How does a binder cover exposed hydrophobic side chains while satisfying the acidic and polar groups around them? That is the problem posed by this largely helical site on an anti-sigma factor antagonist from Planctomycetota. The binder is a 123-residue nanobody, numbered sequentially along its chain. All structures and effects on binding are computed predictions, not measurements.

Target: MQKRRVKMAGLKIRMKKLGDGAVLLVVSGYLDAHTFEEMEKVMERLFDANIYKIIVDMSQLSYISSAGAGVFISKVGQATENGGNIVFLRPSEPVMEVFDLLGLTQIFPIVYSEKEALAQFGLAP

Starting binder: EVQLVESGGRLVRTGGSLRLSCAASGFTFNLVNIGWFRQAPGKEREVVAAIRASTGKPTHASFVKGRFTISRDNAKNTVYLQMNSLKPEDTAVYYCAAIARLPGSRYGLYLYWGQGTQVTVSS

Here is the predicted structure of the unmutated complex.
């Protein structure tokens, strides 16, 4: 059988330390009802390590659902209460449509360069 | 305390119209966004339309643009979804949902859901 299927969509999260209690999360694939718990666990581990300055690089994220976006909604309060934030880097137009519909553009900084993202936390490139 | 109560879902024919209502309460000055989601059988909930609380500006998902219109009556704390030119693909449970900051949670945001109202579009 010559059926070429894209594997069931998954989520991949890579972490890069940025210093000063900041990290860059590079997310790829699909952040949805089947994968949101992976992102939730990563965020919880960061908070357990007292890391509250989080840049989420979405340049490789193909899809986000309301369940996926809900992770960030649920976690931003803890980040900001502890002197941090959650910053979105390079969301695609489809991802931005979801963010706009949910009103997240009023809540989260959204930037399109790593320099801008670092500046949200007073960090130099 | 915080409540979202949907009403108006029913069976309609293809090409028909339907108006959904969502009575919202317990959201003093902390509401960020309020709107409608839907969940068809076997699919994830997806956002349909929303109103930004600070400006009253409506936003509609591309798949319903020109057919559905969200509106809000602030005096009644009620959000409406006018659904025109209905298709069988619009069959879903429709949920009212809101993002709000509760008093005592200065930085916390919460996503609240209603119980849902069934819309069925027959061919």
């Amino acid at each position: 059988m010559q059926k070429r299927r894209v594997k069931m969509a998954g989520l991949k999260i890579r972490m890069k330390k940025l210093g000063d209690g900041a990290v860059l999360l590079v997310v790829s694939g699909y952040l949805d009802a089947h994968t949101f718990e992976e992102m939730e666990k990563v965020m919880e581990r960061l908070f357990d390590a007292n890391i509250y300055k989080i840049i989420v690089d979405m340049s490789q994220l193909s899809y986000i659902s309301s369940a996926g976006a809900g992770v960030f909604i649920s976690k931003v309060g803890q980040a900001t209460e502890n002197g941090g934030n959650i910053v979105f880097l390079r969301p695609s137009e489809p991802v931005m449509e979801v963010f706009d519909l949910l009103g997240l553009t009023q809540i989260f900084p959204i930037v399109y360069s790593e320099k801008e993202a670092l500046a949200q936390f007073g960090l130099a490139p | 305390e915080v409540q979202l109560v949907e009403s108006g879902g029913r069976l309609v024919r293809t090409g028909g119209s339907l108006r959904l209502s969502c009575a919202a309460s317990g959201f003093t000055f902390n509401l960020v966004n309020i709107g409608w989601f839907r969940q068809a059988p076997g699919k994830e909930r997806e956002v349909v339309a929303a109103i930004r609380a600070s400006t009253g500006k409506p936003t509609h998902a591309s798949f319903v643009k020109g057919r559905f219109t969200i509106s809000r009556d602030n005096a009644k704390n009620t959000v409406y979804l006018q659904m025109n030119s209905l298709k069988p693909e619009d069959t879903a449970v429709y949920y009212c949902a809101a993002i709000a900051r509760l008093p005592g949670s200065r930085y916390g945001l919460y996503l609240y859901w209603g119980q849902g109202t069934q819309v069925t579009v027959s061919s």

In the starting model, the binder's Asn33, Phe37, Val47 and Ile99 gather around the target's Leu101 and Leu102. CDR2 reaches target Thr105 and Gln106, while CDR3 lies along the target helix from Val76 to Glu81. Each step mutates the best binder so far, called the reference, and only improvements are carried forward.

Step 1. Where does A50L+L109F stand relative to the reference?

Result: Far behind in predicted binding. In the reference, binder Ala50 grazes target Leu101, and binder Leu109 rests on target Val76 and Ile107. The variant cannot be placed reliably. Both side chains grow, so crowding is plausible, but neither mutation can be blamed alone.

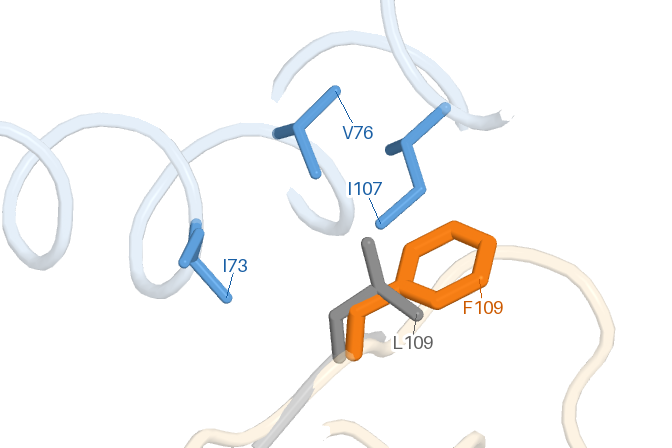
L109F beside target Ile73, Val76 and Ile107, with the old side chain gray, the new one orange and target residues blue. The close-ups each come from a single predicted structure, whose polar contacts are dashed; the description keeps to bonds found in a majority of the models.

Step 2. Would A50E+L109I move this binder forward or backward?

Result: Far backward, the model predicts, with no dependable pose. Glutamate may bring a poorly solvated charge next to target Leu101, while isoleucine's earlier branching may fit target Val76 and Ile107 less well. The two effects cannot be separated.

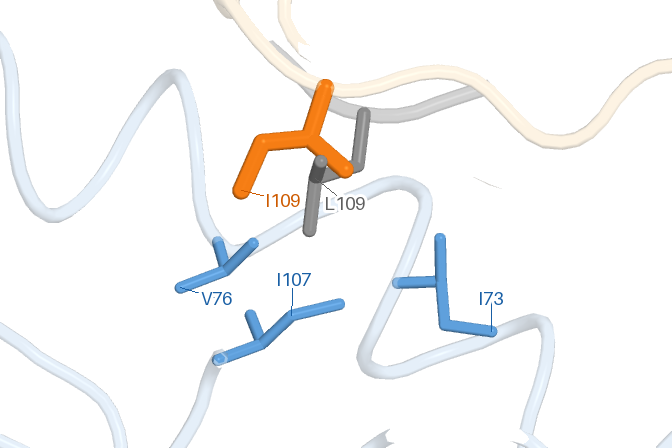
L109I with target Ile73, Val76 and Ile107.

Step 3. Is N33I predicted to improve on the reference?

Result: No, it is a setback. Asn33, in the binder's CDR1, hydrogen-bonds to the backbone of target Leu101 and Leu102 and lies against Leu102 and Gly103. An isoleucine side chain cannot make those bonds, which may explain why no convincing pose emerges.

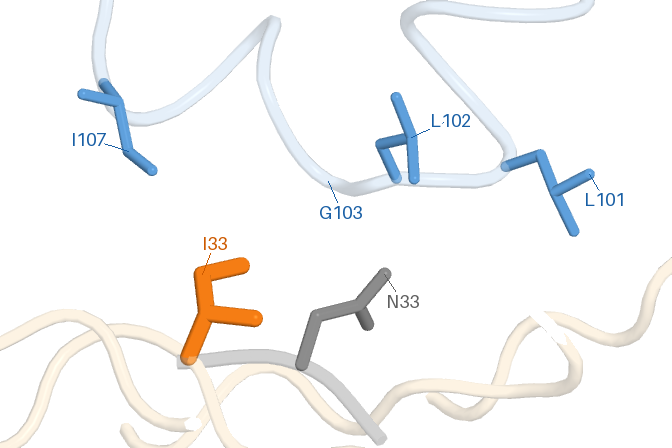
N33I near target Leu101, Leu102, Gly103 and Ile107.

Step 4. Should I99F worry us or reassure us?

Result: Worry us, as predicted binding is much worse. Ile99, in the binder's CDR3, sits against target Leu102. Phenylalanine is also hydrophobic, but its rigid ring may be too bulky here. There is no reliable pose to confirm this.

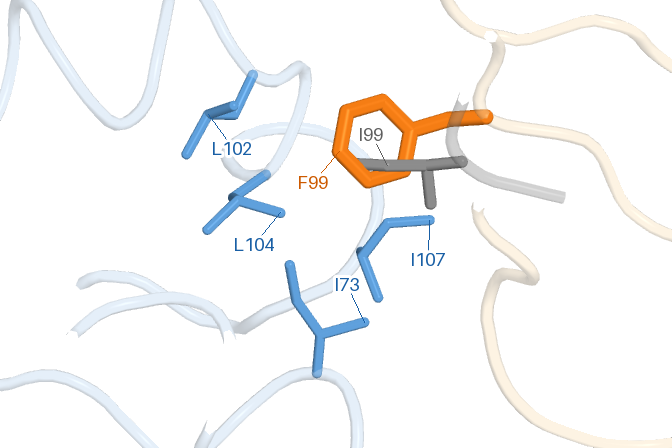
I99F among target Ile73, Leu102, Leu104 and Ile107.

Step 5. Could N33Y change the binder's grip on the target?

Result: Yes, the predicted grip loosens greatly, and the binder's placement becomes uncertain. Tyrosine can hydrogen-bond, but its hydroxyl probably lies too far out to replace the short amide against the backbone of target Leu101 and Leu102.

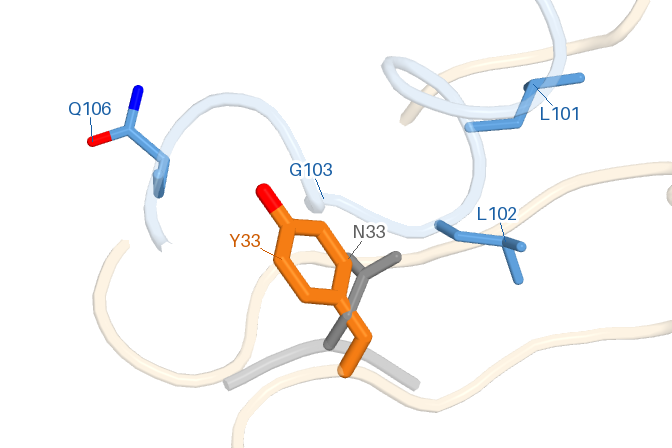
N33Y with target Leu101, Leu102, Gly103 and Gln106.

Step 6. Does the L111W variant bind less or more avidly than the reference?

Result: Far more avidly, by prediction, and it becomes the reference. Leu111, in the binder's CDR3, has no lasting target contact, whereas tryptophan reaches target Ile73 and Leu102. Binder Val47 also gains contact with that leucine. Fuller burial of the hydrophobic patch is the likely benefit.

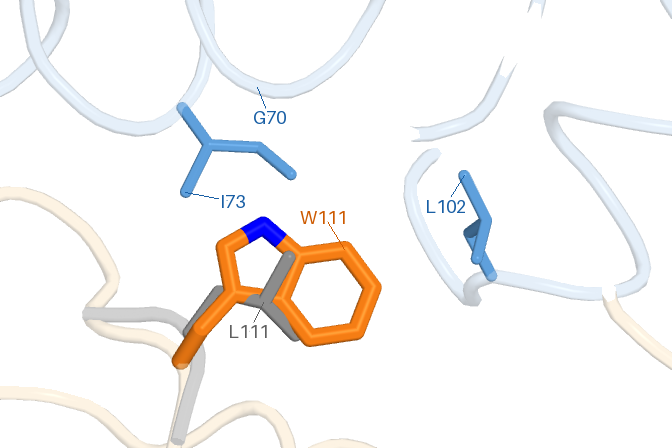
L111W beside target Gly70, Ile73 and Leu102.

Step 7. Where does I99V stand against the reference?

Result: Far behind in predicted binding. Binder Ile99 touches target Leu102, but valine yields no trustworthy pose. That one carbon matters so much, with phenylalanine also faring poorly, suggests that both reach and shape count here.

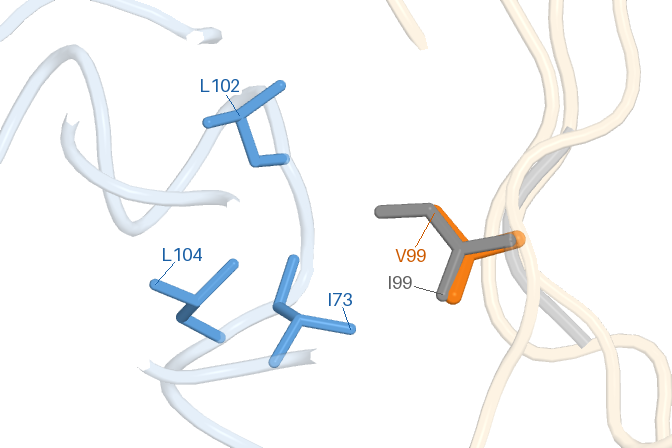
I99V with target Ile73, Leu102 and Leu104.

Step 8. Would R52Q+I99M move the binder forward or backward?

Result: Predicted binding more or less stands still, so the reference stays. In CDR2, glutamine gives up Arg52's salt bridge to target Asp100 and hydrogen bond to Thr105, while still touching Gln106. Methionine at binder position 99 meets target Ile73 instead of Leu102. Both mutations may be tolerated, or one may offset the other.

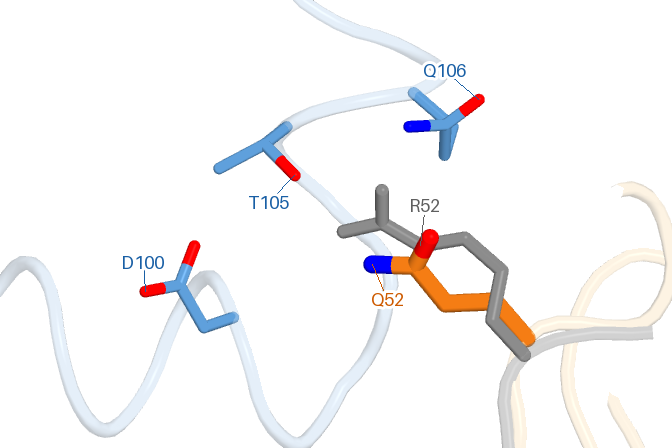
R52Q near target Asp100, Thr105 and Gln106.

Step 9. Is S54P predicted to be an improvement?

Result: No, it is a large setback. Ser54, in the binder's CDR2, hydrogen-bonds to target Gln106, while proline makes no stable contact. Binder Asn33 also loses its bond to the target's Leu101 backbone, and binder Arg52 its bond to target Thr105. Proline may reshape the loop, and gains such as a backbone bond from binder Ala53 to target Gln106 apparently fail to compensate.

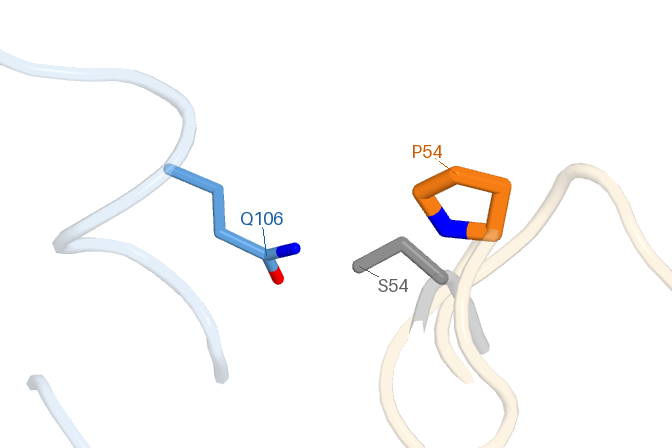
S54P beside target Gln106.

Step 10. Is N33V+I99V cause for concern or for hope?

Result: Concern, since predicted binding falls sharply and no credible pose remains. Valine cannot reproduce the side-chain bonds from binder Asn33 to the target backbone, and it shortens the residue at 99 that meets target Leu102. I99V is costly alone, so the share due to N33V is unknown.

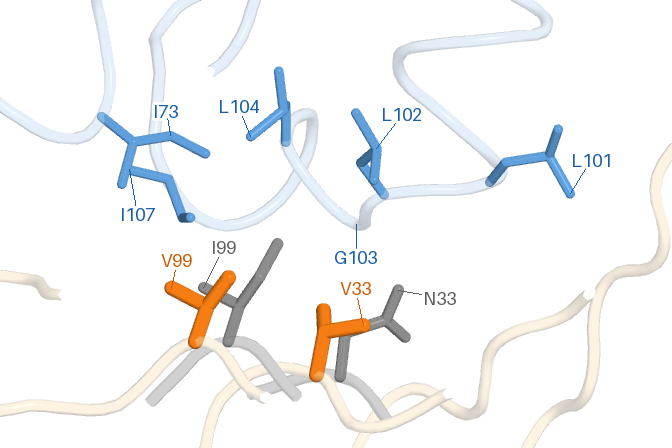
N33V+I99V with target Ile73, Leu101 to Leu104, and Ile107.

Step 11. Could T59L+W111V alter the binder's grip?

Result: Yes, the predicted grip tightens, and both mutations enter the reference. In CDR2, Thr59 contacts target Leu101, and leucine extends that contact to Asp100. Valine gives up tryptophan's hold on target Leu102 and only brushes Ile73. Binder Val32 gains target Gly103 and Gln106, while binder Asn33 trades its bond to the target's Leu102 backbone for one to Asp100's. Added packing may outweigh the loss of CDR2's hydrogen bonds to target Thr105 and Gln106, though this step isolates neither mutation.

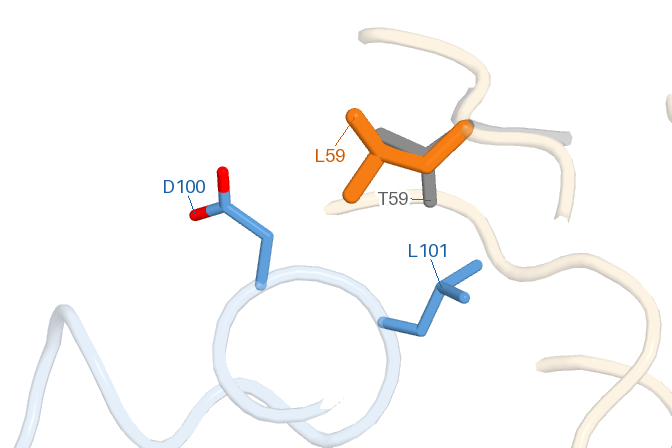
T59L beside target Asp100 and Leu101.

Step 12. Does L109Q make binding less or more avid?

Result: Much less avid in the prediction. Binder Leu109 now touches target Ile73 and Ile107, and glutamine keeps only the latter. A polar amide probably pays to shed water between these hydrocarbon side chains and gets no hydrogen bond in return.

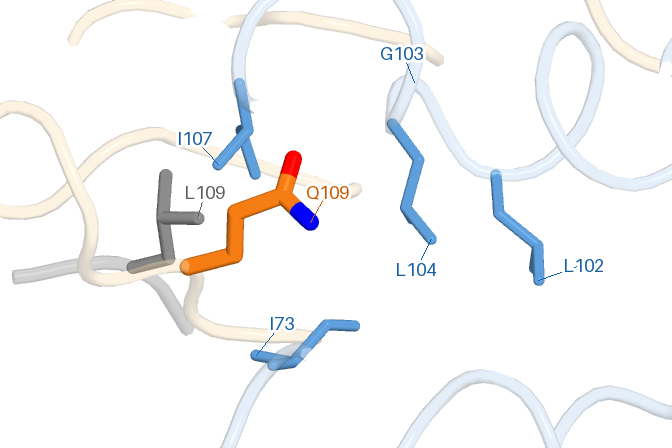
L109Q near target Ile73, Leu102 and Ile107, with the old binder laid onto the new pose.

Step 13. Where does N33T+V111L stand relative to the reference?

Result: Behind it in predicted binding. Threonine still touches target Leu102 but lacks binder Asn33's bonds to target Gln106 and the backbone of Asp100 and Leu101. Leucine at 111, like valine, just grazes target Ile73. The lost bonds are the likelier cause, although the pairing leaves that unproven.

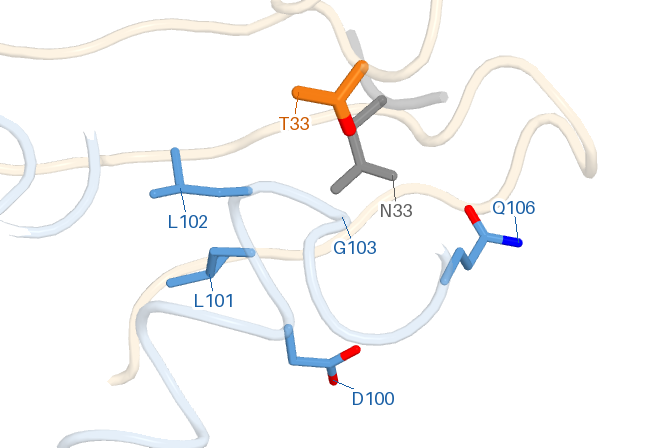
N33T with target Asp100 to Gly103 and Gln106.

Step 14. Would I99P take the binder forward or backward?

Result: Far backward, as modelled. Proline loses isoleucine's contact with target Leu102, and the pose shifts. Binder Val32 leaves target Gly103 and Gln106, while binder Tyr110 moves onto target Leu102. Proline's short reach and constrained backbone may both contribute.

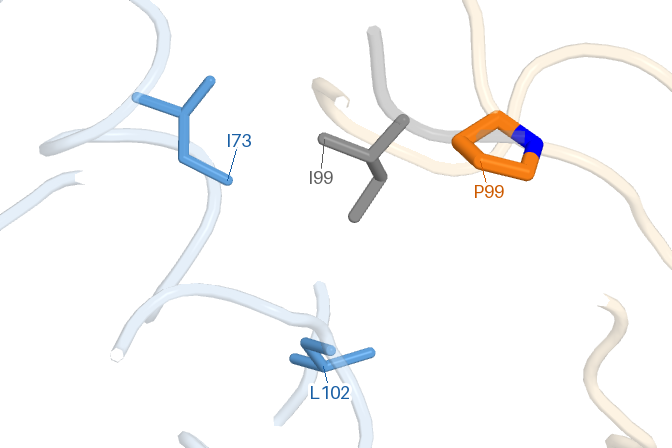
I99P near target Ile73 and Leu102.

Step 15. Is L59T predicted to improve on the reference?

Result: No, it is a setback. Threonine only skims target Asp100 and Leu101, where leucine fits closely. Several earlier hydrogen bonds return, but binder Val32 loses contacts and binder Asn33 loses its bond to the target's Asp100 backbone. This reversal isolates binder Leu59 as useful alongside Val111, probably through its larger nonpolar surface.

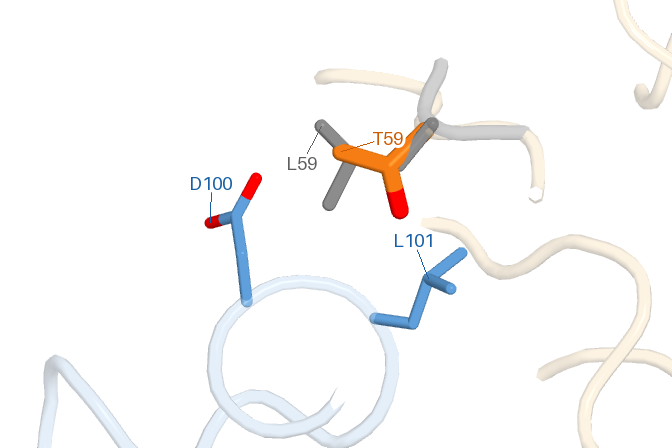
L59T with target Asp100 and Leu101.

Step 16. Should N33Q+L59T worry us or reassure us?

Result: Worry us, because expected binding drops steeply. Of binder Asn33's contacts, glutamine keeps only the bond to the target's Asp100 backbone, while binder Thr59 still meets target Asp100 and Leu101. The pose shifts, taking binder Phe37 off target Leu102, and new salt bridges to target Asp100 and Glu97 do not rescue it. The longer amide may fit poorly, but L59T carries its own cost.

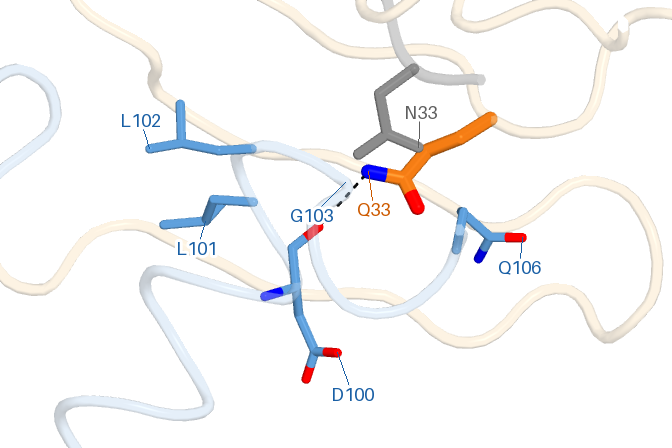
N33Q beside target Asp100 to Gly103 and Gln106.

Step 17. Could Y107G change the binder's grip?

Result: Yes, the predicted grip tightens, and the mutation is kept. Tyr107, in the binder's CDR3, leans on target Thr80, whereas glycine only lightly meets Val76, Gly77 and Thr80. Binder Ser105 gains a hydrogen bond to target Glu81. Removing the ring may let the loop settle against the helix, since glycine's own contacts do not explain the gain.

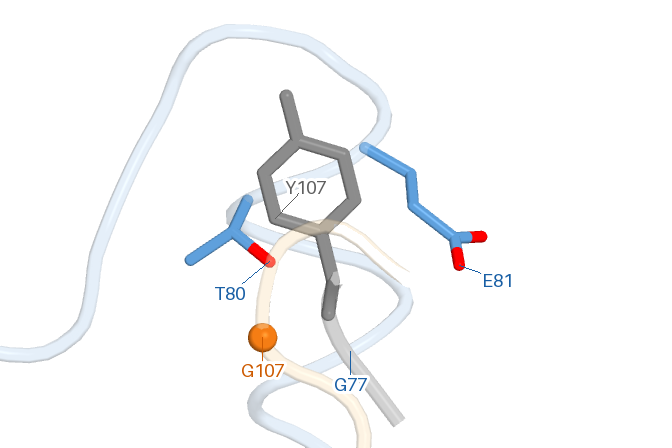
Y107G near target Gly77, Thr80 and Glu81.

The best design overall carries T59L+Y107G+L111V. It is predicted to bind far better than the starting nanobody, with a confidently modelled interface.

Final binder: EVQLVESGGRLVRTGGSLRLSCAASGFTFNLVNIGWFRQAPGKEREVVAAIRASTGKPLHASFVKGRFTISRDNAKNTVYLQMNSLKPEDTAVYYCAAIARLPGSRGGLYVYWGQGTQVTVSS

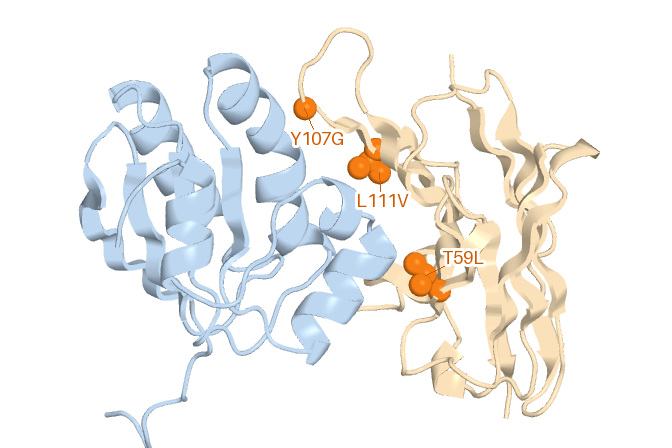
The final complex, with the target pale blue, the binder pale orange and side chains that differ from the start as orange spheres.

What does this target want from a binder? The predictions favor closely fitted hydrophobic cover for its Leu101 and Leu102, supplied by binder Phe37, Val47, Ala50, Leu59 and Ile99. Binder Leu109 extends that cover to target Ile73, Val76 and Ile107. Binder position 111 allows some choice: tryptophan greatly improves on leucine, and valine serves alongside Leu59.

Among polar contacts, the predictions favor the short amide of binder Asn33 against the target backbone, as every variant replacing it fares worse. Around the edge, binder Arg52, Ser62 and Ser105 meet target Asp100, Glu97 and Glu81 respectively, although the arginine is dispensable when R52Q comes with I99M. At binder position 107, glycine is preferred to tyrosine.

In the binder, the predictions discourage phenylalanine, valine or proline at 99, proline at 54 and polar glutamine at 109. Larger residues at 50 are suspect, though tested only in pairs. Where the binder meets the target's leucines, a side chain appears to need a matching shape as well as hydrophobic character.